Review of a computed minibinder series against a Bacillota site-specific integrase

The target is a site-specific integrase from Bacillota, an enzyme of the family that cuts and rejoins DNA at particular sequences. The sequence used may be only one domain of it.

Target sequence: LNQLSPSMIDKAFQEMLDKGLKPGTVAGAKRVLSVALNHARKYRYMESNPARDTLTKLGKADKTPDPYTPVQMADLLKRVAGTEWEMPVMLGGLYGMRRSEILGLRWRNVDLEKGTFDVVEQLPFHVPPKTTVIEEMAPPKSNGRTLPITELARPFFEKQMTFLAAQKEAAKNAGKPYYDNDLVVCKPSGAPQAATWISSGFGKLLESLDMPHIRFHDLRHTAATNMHQLTGDFYTVGEVLGHTLAGIGASLGMSMNFEAVTARYVDVRLERKKEVLDAYHAAIHPQPKQPEQQKPGRQRASREKQKRSAEMGR

Starting binder, 64 residues: MLYEEYNEVLDKLEESGHDKMKAILEDMGIFLEEYSEEVGLTDEQYDATLEFFILVFEYFLKEQ

Structure prediction before any mutation:
Amino acid sequence: LNQLSPSMIDKAFQEMLDKGLKPGTVAGAKRVLSVALNHARKYRYMESNPARDTLTKLGKADKTPDPYTPVQMADLLKRVAGTEWEMPVMLGGLYGMRRSEILGLRWRNVDLEKGTFDVVEQLPFHVPPKTTVIEEMAPPKSNGRTLPITELARPFFEKQMTFLAAQKEAAKNAGKPYYDNDLVVCKPSGAPQAATWISSGFGKLLESLDMPHIRFHDLRHTAATNMHQLTGDFYTVGEVLGHTLAGIGASLGMSMNFEAVTARYVDVRLERKKEVLDAYHAAIHPQPKQPEQQKPGRQRASREKQKRSAEMGR
Amino acid sequence: MLYEEYNEVLDKLEESGHDKMKAILEDMGIFLEEYSEEVGLTDEQYDATLEFFILVFEYFLKEQ
């Protein structure tokens, strides 16, 4: 940071004005840059985010890019199957996890026997690019949460274990070190994955698949929107996403007075989260057991009825 | 398009040996993603902010 000068910032500010951007827009961007620089300077802790408190009112509501539908999510998951993208895309698109939560998820917080996983850690912002061993994880930016492993998601966790075991064996066979950080998502060496690999690489992935462009964090928006549209349970969707009660209305574009809402015991909340997630995940992989009910291409009338129902499910 | 420019700046920082500045820009990009979600930035606000980040670091590279 000692290598950035106010002159560089002033020149960039003026260049944006010269391009015709509105002064209020450029001033807002400068305020966010100042806060982002303060965050980048703090290597040990991100105990609070003062930008959260000072910039909550910058603007609302032009639409983000259209979220993926369940059909588009199913297509994406199929097309990344067996690749290093499979698990991050599943966690982002099916569970709405933040990028840093995905990169900080450890196997000790995944309980396949109980069928839950805990989102209680995140990869710290200031992990240097060449870090090989994580000594301390950061707490999540909001409250930690326990999420159910749905029937759809369970094979993803199991395949990821196999995928990581293969990477560890490959490193051994190549005579390369392997760094066992207990991470669900990591570099082939086991080292923590860079957040920019997700941010920068996801857009290139979608382009290579000729799929509509969204940012990786728009997978979280996709999960939120689909869960909301299928269930209408704003409170539980917010719990799945890890929102605070005060933040739930803002992220959904609603004003809410939830600050006094009494938390329910863990088992009741876990069951409700499972219902919301099951509704969404079932929309991604509907699997009828009987072939005579709705096989595409076998009965034109039956296929037409099923097609109309699926198209109108929005 | 802006993410392509952002990545190009990260690549240039790495190629010129500015690993610390690359890490700082990476952290700023991660912060922007999380911040925009928390406060609900419009696409215009997000893009203007990312463009500002890019320009500052491009001026850094020019002054090398």

Structures and outcomes alike were computed; no measured affinity supports any of them.

The site is a greasy groove between two target helices, one running from about Ser7 to Lys19 and the other from Thr25 to Ala40. Ala12, Met16, Val32, Leu33 and Ala36 supply much of its surface. Basic residues lie around it: Lys11 and Lys19 on the first helix, and Arg98, Arg99, Lys141, Arg215 and Arg220 elsewhere. In the starting model, binder helices 2 and 3 covered the groove. Phe52, Phe53, Leu55 and Val56 of helix 3 sat in the greasy part, while acidic side chains such as Glu51 and Glu63 paired with lysines at its edge.

1. The first variant carried N7D and F53V. Asn7, on helix 1, had no steady contact with the target; Phe53, on helix 3, lay against Val32, Leu33 and Ala36. The N7D, F53V variant was predicted to be a weaker binder than the current lead, which stayed unchanged. Asp7 still met nothing, and Val53 only grazed Leu33. The likely reason is that valine is too small to fill the space the phenyl ring had occupied.

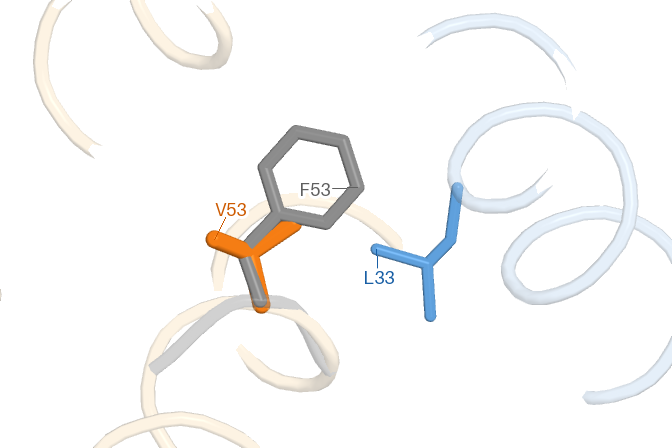
F53V, with the old side chain in gray, the new one in orange and the target's Leu33 in blue. Here and below, any dashes link polar atoms that lie close in one sampled model; the discussion ignores those that don't recur across predictions.

2. T49S and V56F came next, both on helix 3. Thr49 had touched the target's Ala29 and Val32, and Val56 had sat among Leu4, Ile9 and Leu33. Binding after T49S and V56F was predicted to be far worse than that of the current lead, so neither was kept. Ser49 held on to Val32 alone. Phe56 kept its old neighbors and added Met8 and Leu37, while binder Met28 lost Leu33. The extra contacts did not help; perhaps the larger ring crowded a spot that suited valine, though the pair was not tested separately.

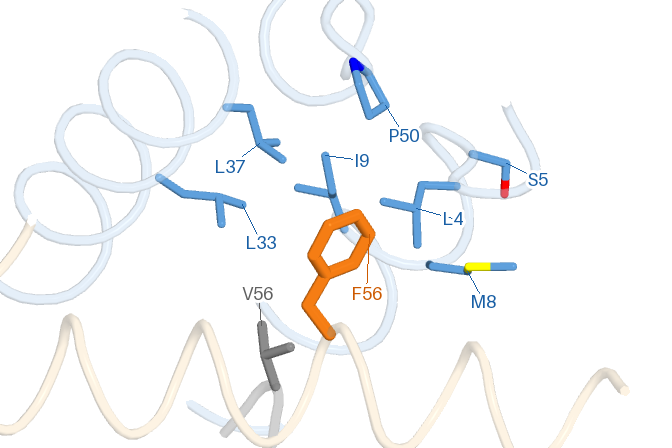
V56F, shown with the target's Leu4, Ser5, Met8, Ile9, Leu33, Leu37 and Pro50.

3. This variant combined E33Y on helix 2 with E63D near the end of helix 3. Glu33 had rested on the target's Arg99; Glu63 had touched Met8 and formed a salt bridge with Lys11. The affinity conferred by E33Y and E63D was predicted to equal that of the current lead, which was retained. Tyr33 made only a faint contact with Arg99. Asp63 stayed on Met8 but lost the salt bridge, probably because its side chain is shorter. The contacts alone do not show why these losses cost nothing overall.

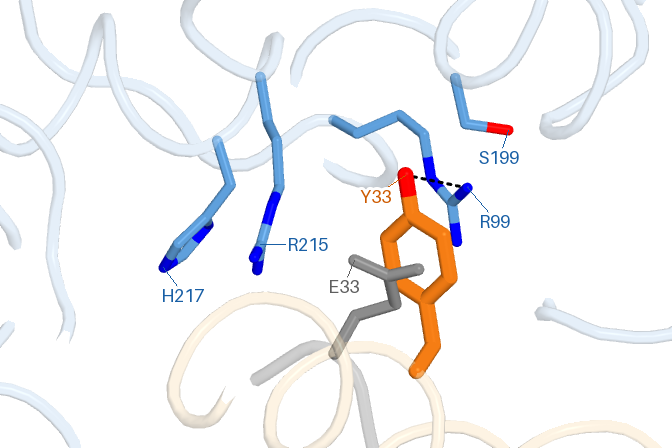
E33Y, shown with the target's Arg99, Ser199, Arg215 and His217.

4. Y6H on helix 1 and A23F on helix 2 were introduced at two positions with no steady target contact. The Y6H, A23F variant was predicted to be a stronger binder than the current lead, and both substitutions were carried forward. His6 still touched nothing, whereas Phe23 reached the target's Tyr45 as the binder shifted in its pose. A new aromatic contact is a plausible source of the gain, but the two changes were never separated.

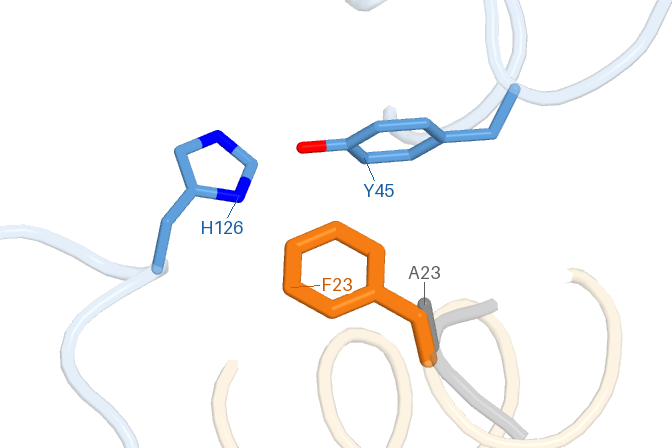
A23F, shown with the target's Tyr45 and His126.

5. E34Q on helix 2 was paired with L55F on helix 3. Glu34 had no steady contact in the current lead, while Leu55 lay against the target's Ala12, Glu15 and Met16. Binding after E34Q and L55F was predicted to be far worse than that of the current lead, and both were dropped. Gln34 came only marginally near Lys141. Phe55 kept Met16, gained Lys19 and lost Ala12 and Glu15; elsewhere, Phe52 let go of Ile9 and Lys30. The bulkier ring may have fitted poorly where leucine had sat, disturbing its neighbors.

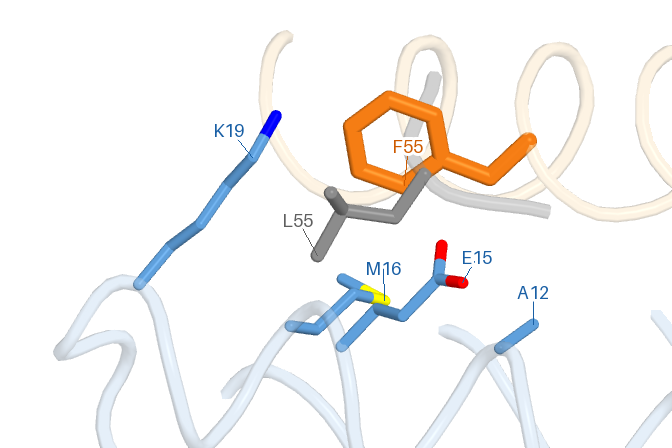
L55F, shown with the target's Ala12, Glu15, Met16 and Lys19.

6. Y35W on helix 2 and L41M in the following loop were tried together. Tyr35 had touched the target's Val32; Leu41 had touched nothing steadily. The affinity conferred by Y35W and L41M was predicted to match that of the current lead, which stayed in place. Trp35 covered Val35 as well as Val32, and the backbone of residue 41 hydrogen-bonded to Arg215. Both large aromatics evidently suited this greasy patch in the model, but the added contacts brought no predicted gain.

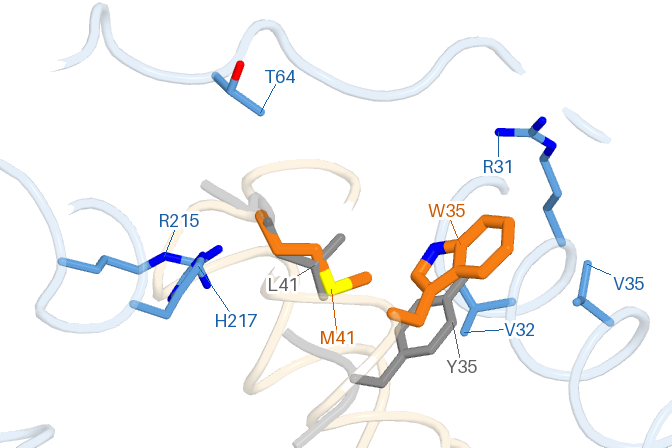
Y35W and L41M, shown with the target's Arg31, Val32, Val35, Thr64, Arg215 and His217.

7. Four substitutions were made at once: M28L and V39I on helix 2, Q45M and Y59S on helix 3. Met28 had touched the target's Ala36 and Leu37. Val39 and Gln45 had no steady contacts. Tyr59 had covered Met8, Lys11 and Ala12 and hydrogen-bonded to Glu15. The M28L, V39I, Q45M, Y59S variant was predicted to be a far weaker binder than the current lead, and none was kept. Leu28 added Leu33, Ile39 met Leu55, and Met45 met Thr25 and Gly28, yet Ser59 kept only Met8. Loss of the aromatic ring and its hydrogen bond is the likeliest cause, though the set does not isolate it.

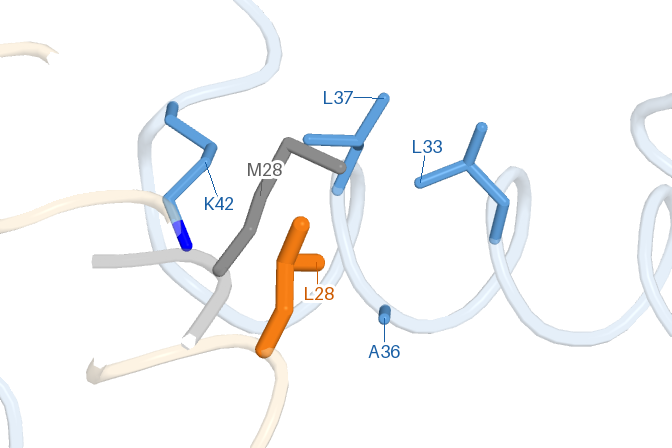
M28L, shown with the target's Leu33, Ala36, Leu37 and Lys42.

8. I30D on helix 2 was combined with Y59H on helix 3. Ile30 had no steady contact, and Tyr59 had the contacts just described. Binding after I30D and Y59H was predicted to be better than that of the current lead, and both were carried forward. Asp30 formed salt bridges with the target's Arg98 and Arg220. His59 kept the old neighbors and the hydrogen bond to Glu15. Phe23 and Lys20 also reached Phe234. Placing a negative charge beside two arginines is a plausible reason, though His59 may have contributed.

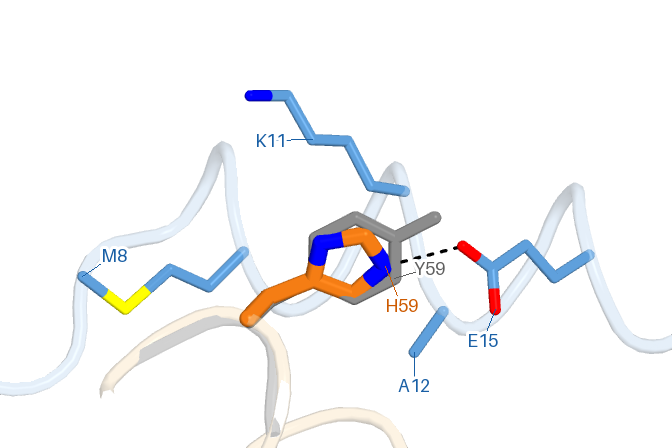
Y59H, shown with the target's Met8, Lys11, Ala12 and Glu15.

9. This variant carried E15F on helix 1, K22S and L32W on helix 2, and E63Y on helix 3. Glu15 had touched the target's Ile248, the Lys22 side chain had hydrogen-bonded to the backbone of Thr244, and Leu32 had lightly brushed Val32. Glu63 had paired with Lys11 and touched Met8. The affinity conferred by the four was predicted to trail that of the current lead by a wide margin, and all were dropped. The model gave no dependable placement, so new contacts cannot be read. Losing two charged side chains and adding three large aromatics may have been too much, but the culprit is unknown.

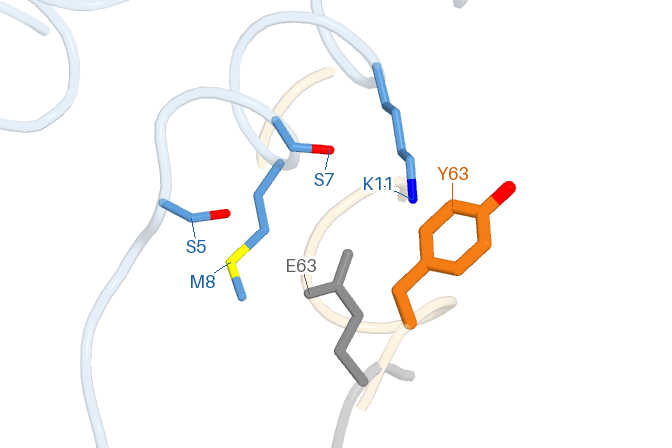
E63Y, shown with the target's Ser5, Ser7, Met8 and Lys11.

10. H18N was introduced in a loop, with K22G, E26Q and D30I on helix 2. His18 had hydrogen-bonded to the target's Asn2 and Lys22 to the backbone of Thr244. Glu26 had touched His243 and hydrogen-bonded to Thr244, and Asp30 had bridged Arg98 and Arg220. The H18N, K22G, E26Q, D30I variant was predicted to be a weaker binder than the current lead, which was retained. None of the four new residues made a steady contact. Isoleucine cannot replace the charge of Asp30, a likely part of the loss, but three other polar contacts vanished with it.

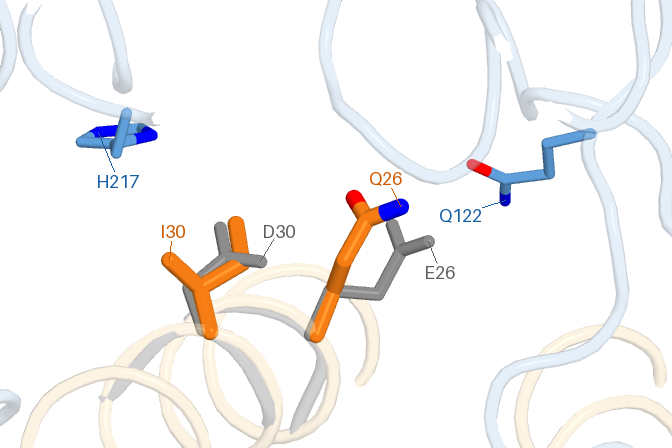
D30I and E26Q, shown with the target's Gln122 and His217.

11. K20R and F31V both fell on helix 2. The Lys20 side chain had hydrogen-bonded to the backbone of Tyr45 and lain against Tyr45 and Phe234; Phe31 had covered the target's Val35, Ala36 and His39. Binding after K20R and F31V was predicted to be on par with that of the current lead, which stayed unchanged. Arg20 kept the hydrogen bond and Phe234. Val31 kept Ala36 and His39 but lost Val35. The positive charge at 20 was preserved, and a smaller greasy side chain at 31 appeared tolerable.

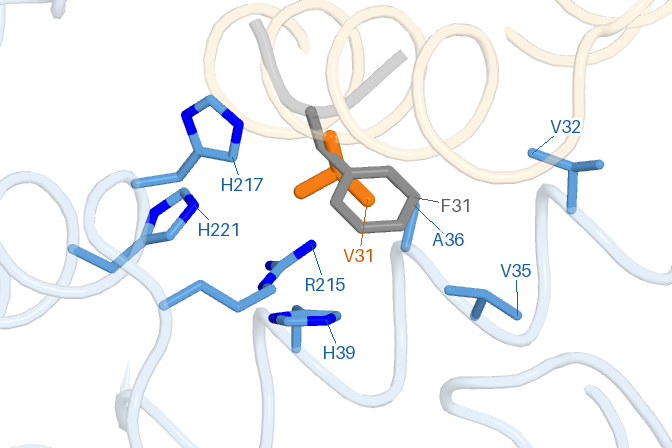
F31V, shown with the target's Val32, Val35, Ala36, His39, Arg215, His217 and His221.

12. E15D on helix 1 was joined by E51F on helix 3. Glu15 had touched the target's Ile248; Glu51 had touched Met16 and formed a salt bridge with Lys19. The affinity conferred by E15D and E51F was predicted to trail that of the current lead, and neither was kept. Asp15 had no steady contact. Phe51 stayed near Met16 and Lys19, but without a charge it could not form the salt bridge, which may explain the loss. Phe23 also lost Phe234 and Val237, so the cause remains shared.

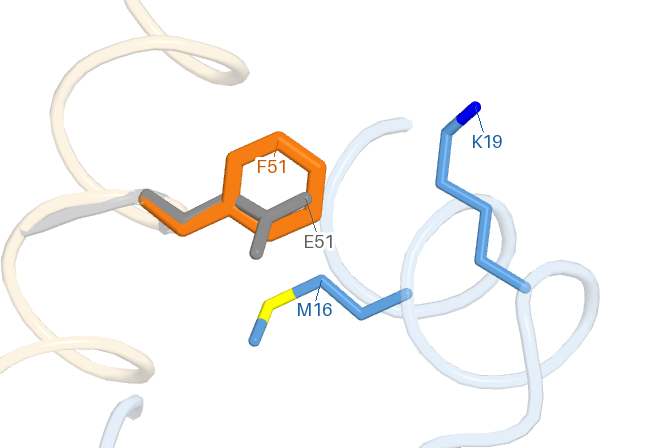
E51F, shown with the target's Met16 and Lys19.

13. L32F and E34Y were both on helix 2. Leu32 had only brushed the target's Val32, and Glu34 had rested on His217. The L32F, E34Y variant was predicted to be a far weaker binder than the current lead, and neither was kept. Phe32 settled on Val32 and Tyr34 on Arg98, while Tyr3 found Phe125, Pro129 and Ala195. Against that, Lys20 and Phe23 lost their contacts with Phe234, and Phe23 lost Val237. The added bulk may have pushed the binder into a poorer pose; the contacts do not settle it.

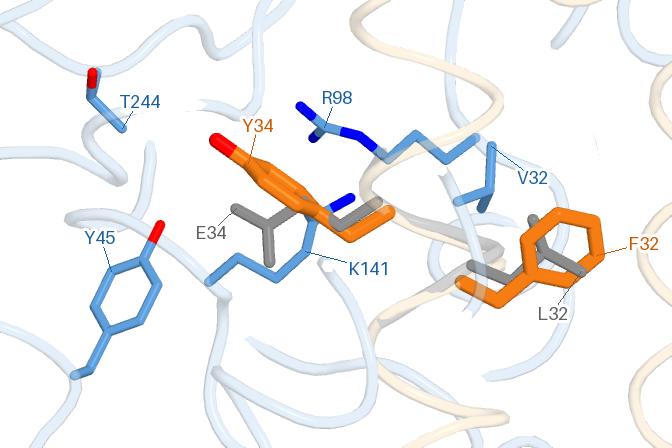
E34Y and L32F, shown with the target's Val32, Tyr45, Arg98, Lys141 and Thr244.

14. This variant carried K22F and E37S on helix 2, and T49S and F52M on helix 3. Lys22 had hydrogen-bonded to the backbone of the target's Thr244; Glu37 had paired with Arg99 and touched Phe125. Thr49 had met Ala29 and Val32, and Phe52 had filled the groove between Ile9, Ala12, Phe13, Met16, Ala29, Lys30 and Leu33. Binding after these four was predicted to be better than that of the current lead, and all were carried forward. Phe22 and Ser37 had no steady contacts, and Ser49 kept Val32. Met52 kept every neighbor but Ile9, and Glu44 gained a hydrogen bond to Thr25. Methionine's flexible, greasy side chain may suit the groove, but so many contacts were lost that the list does not explain the gain.

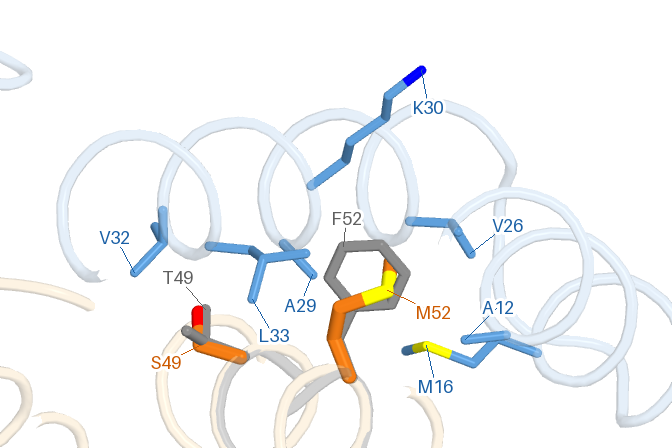
F52M and T49S, shown with the target's Ala12, Met16, Val26, Ala29, Lys30, Val32 and Leu33.

The last variant was the overall best, predicted to bind far better than the starting design. It carried Y6H, K22F, A23F, I30D, E37S, T49S, F52M and Y59H.

Final binder: MLYEEHNEVLDKLEESGHDKMFFILEDMGDFLEEYSSEVGLTDEQYDASLEMFILVFEHFLKEQ

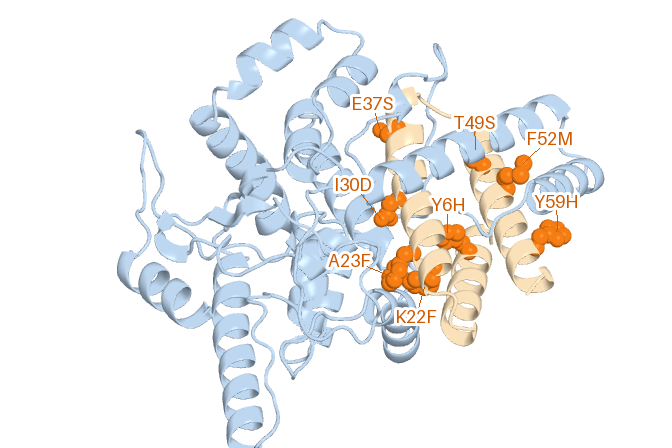
The whole final complex, with the target in pale blue, the binder in pale orange and the side chains that differ from the start as orange spheres.

What this target wants from a binder, as far as the predictions go, is a greasy helix 3 with charges placed at its edges. They favor phenylalanine at 53, leucine at 55 and valine at 56, since each replacement tried there accompanied a loss. Position 52 needs a large greasy side chain, and methionine served in the final design. Position 59 favors a ring that can hydrogen-bond to the target's Glu15: histidine and tyrosine both did so, while serine did not.

At the edges, the predictions favor acids: Glu51 for Lys19, and Asp30 for the basic cluster, where it paired with Lys141 in the final model. Glu63 pairs with Lys11, although aspartate did no predicted harm. Positions 31 and 35 accept greasy side chains of differing size. Extra bulk at 32, 55 or 56 is best avoided, as is replacing the acids at 30 or 51 with greasy residues. Most of these lessons come from substitutions made together, so each deserves a test on its own.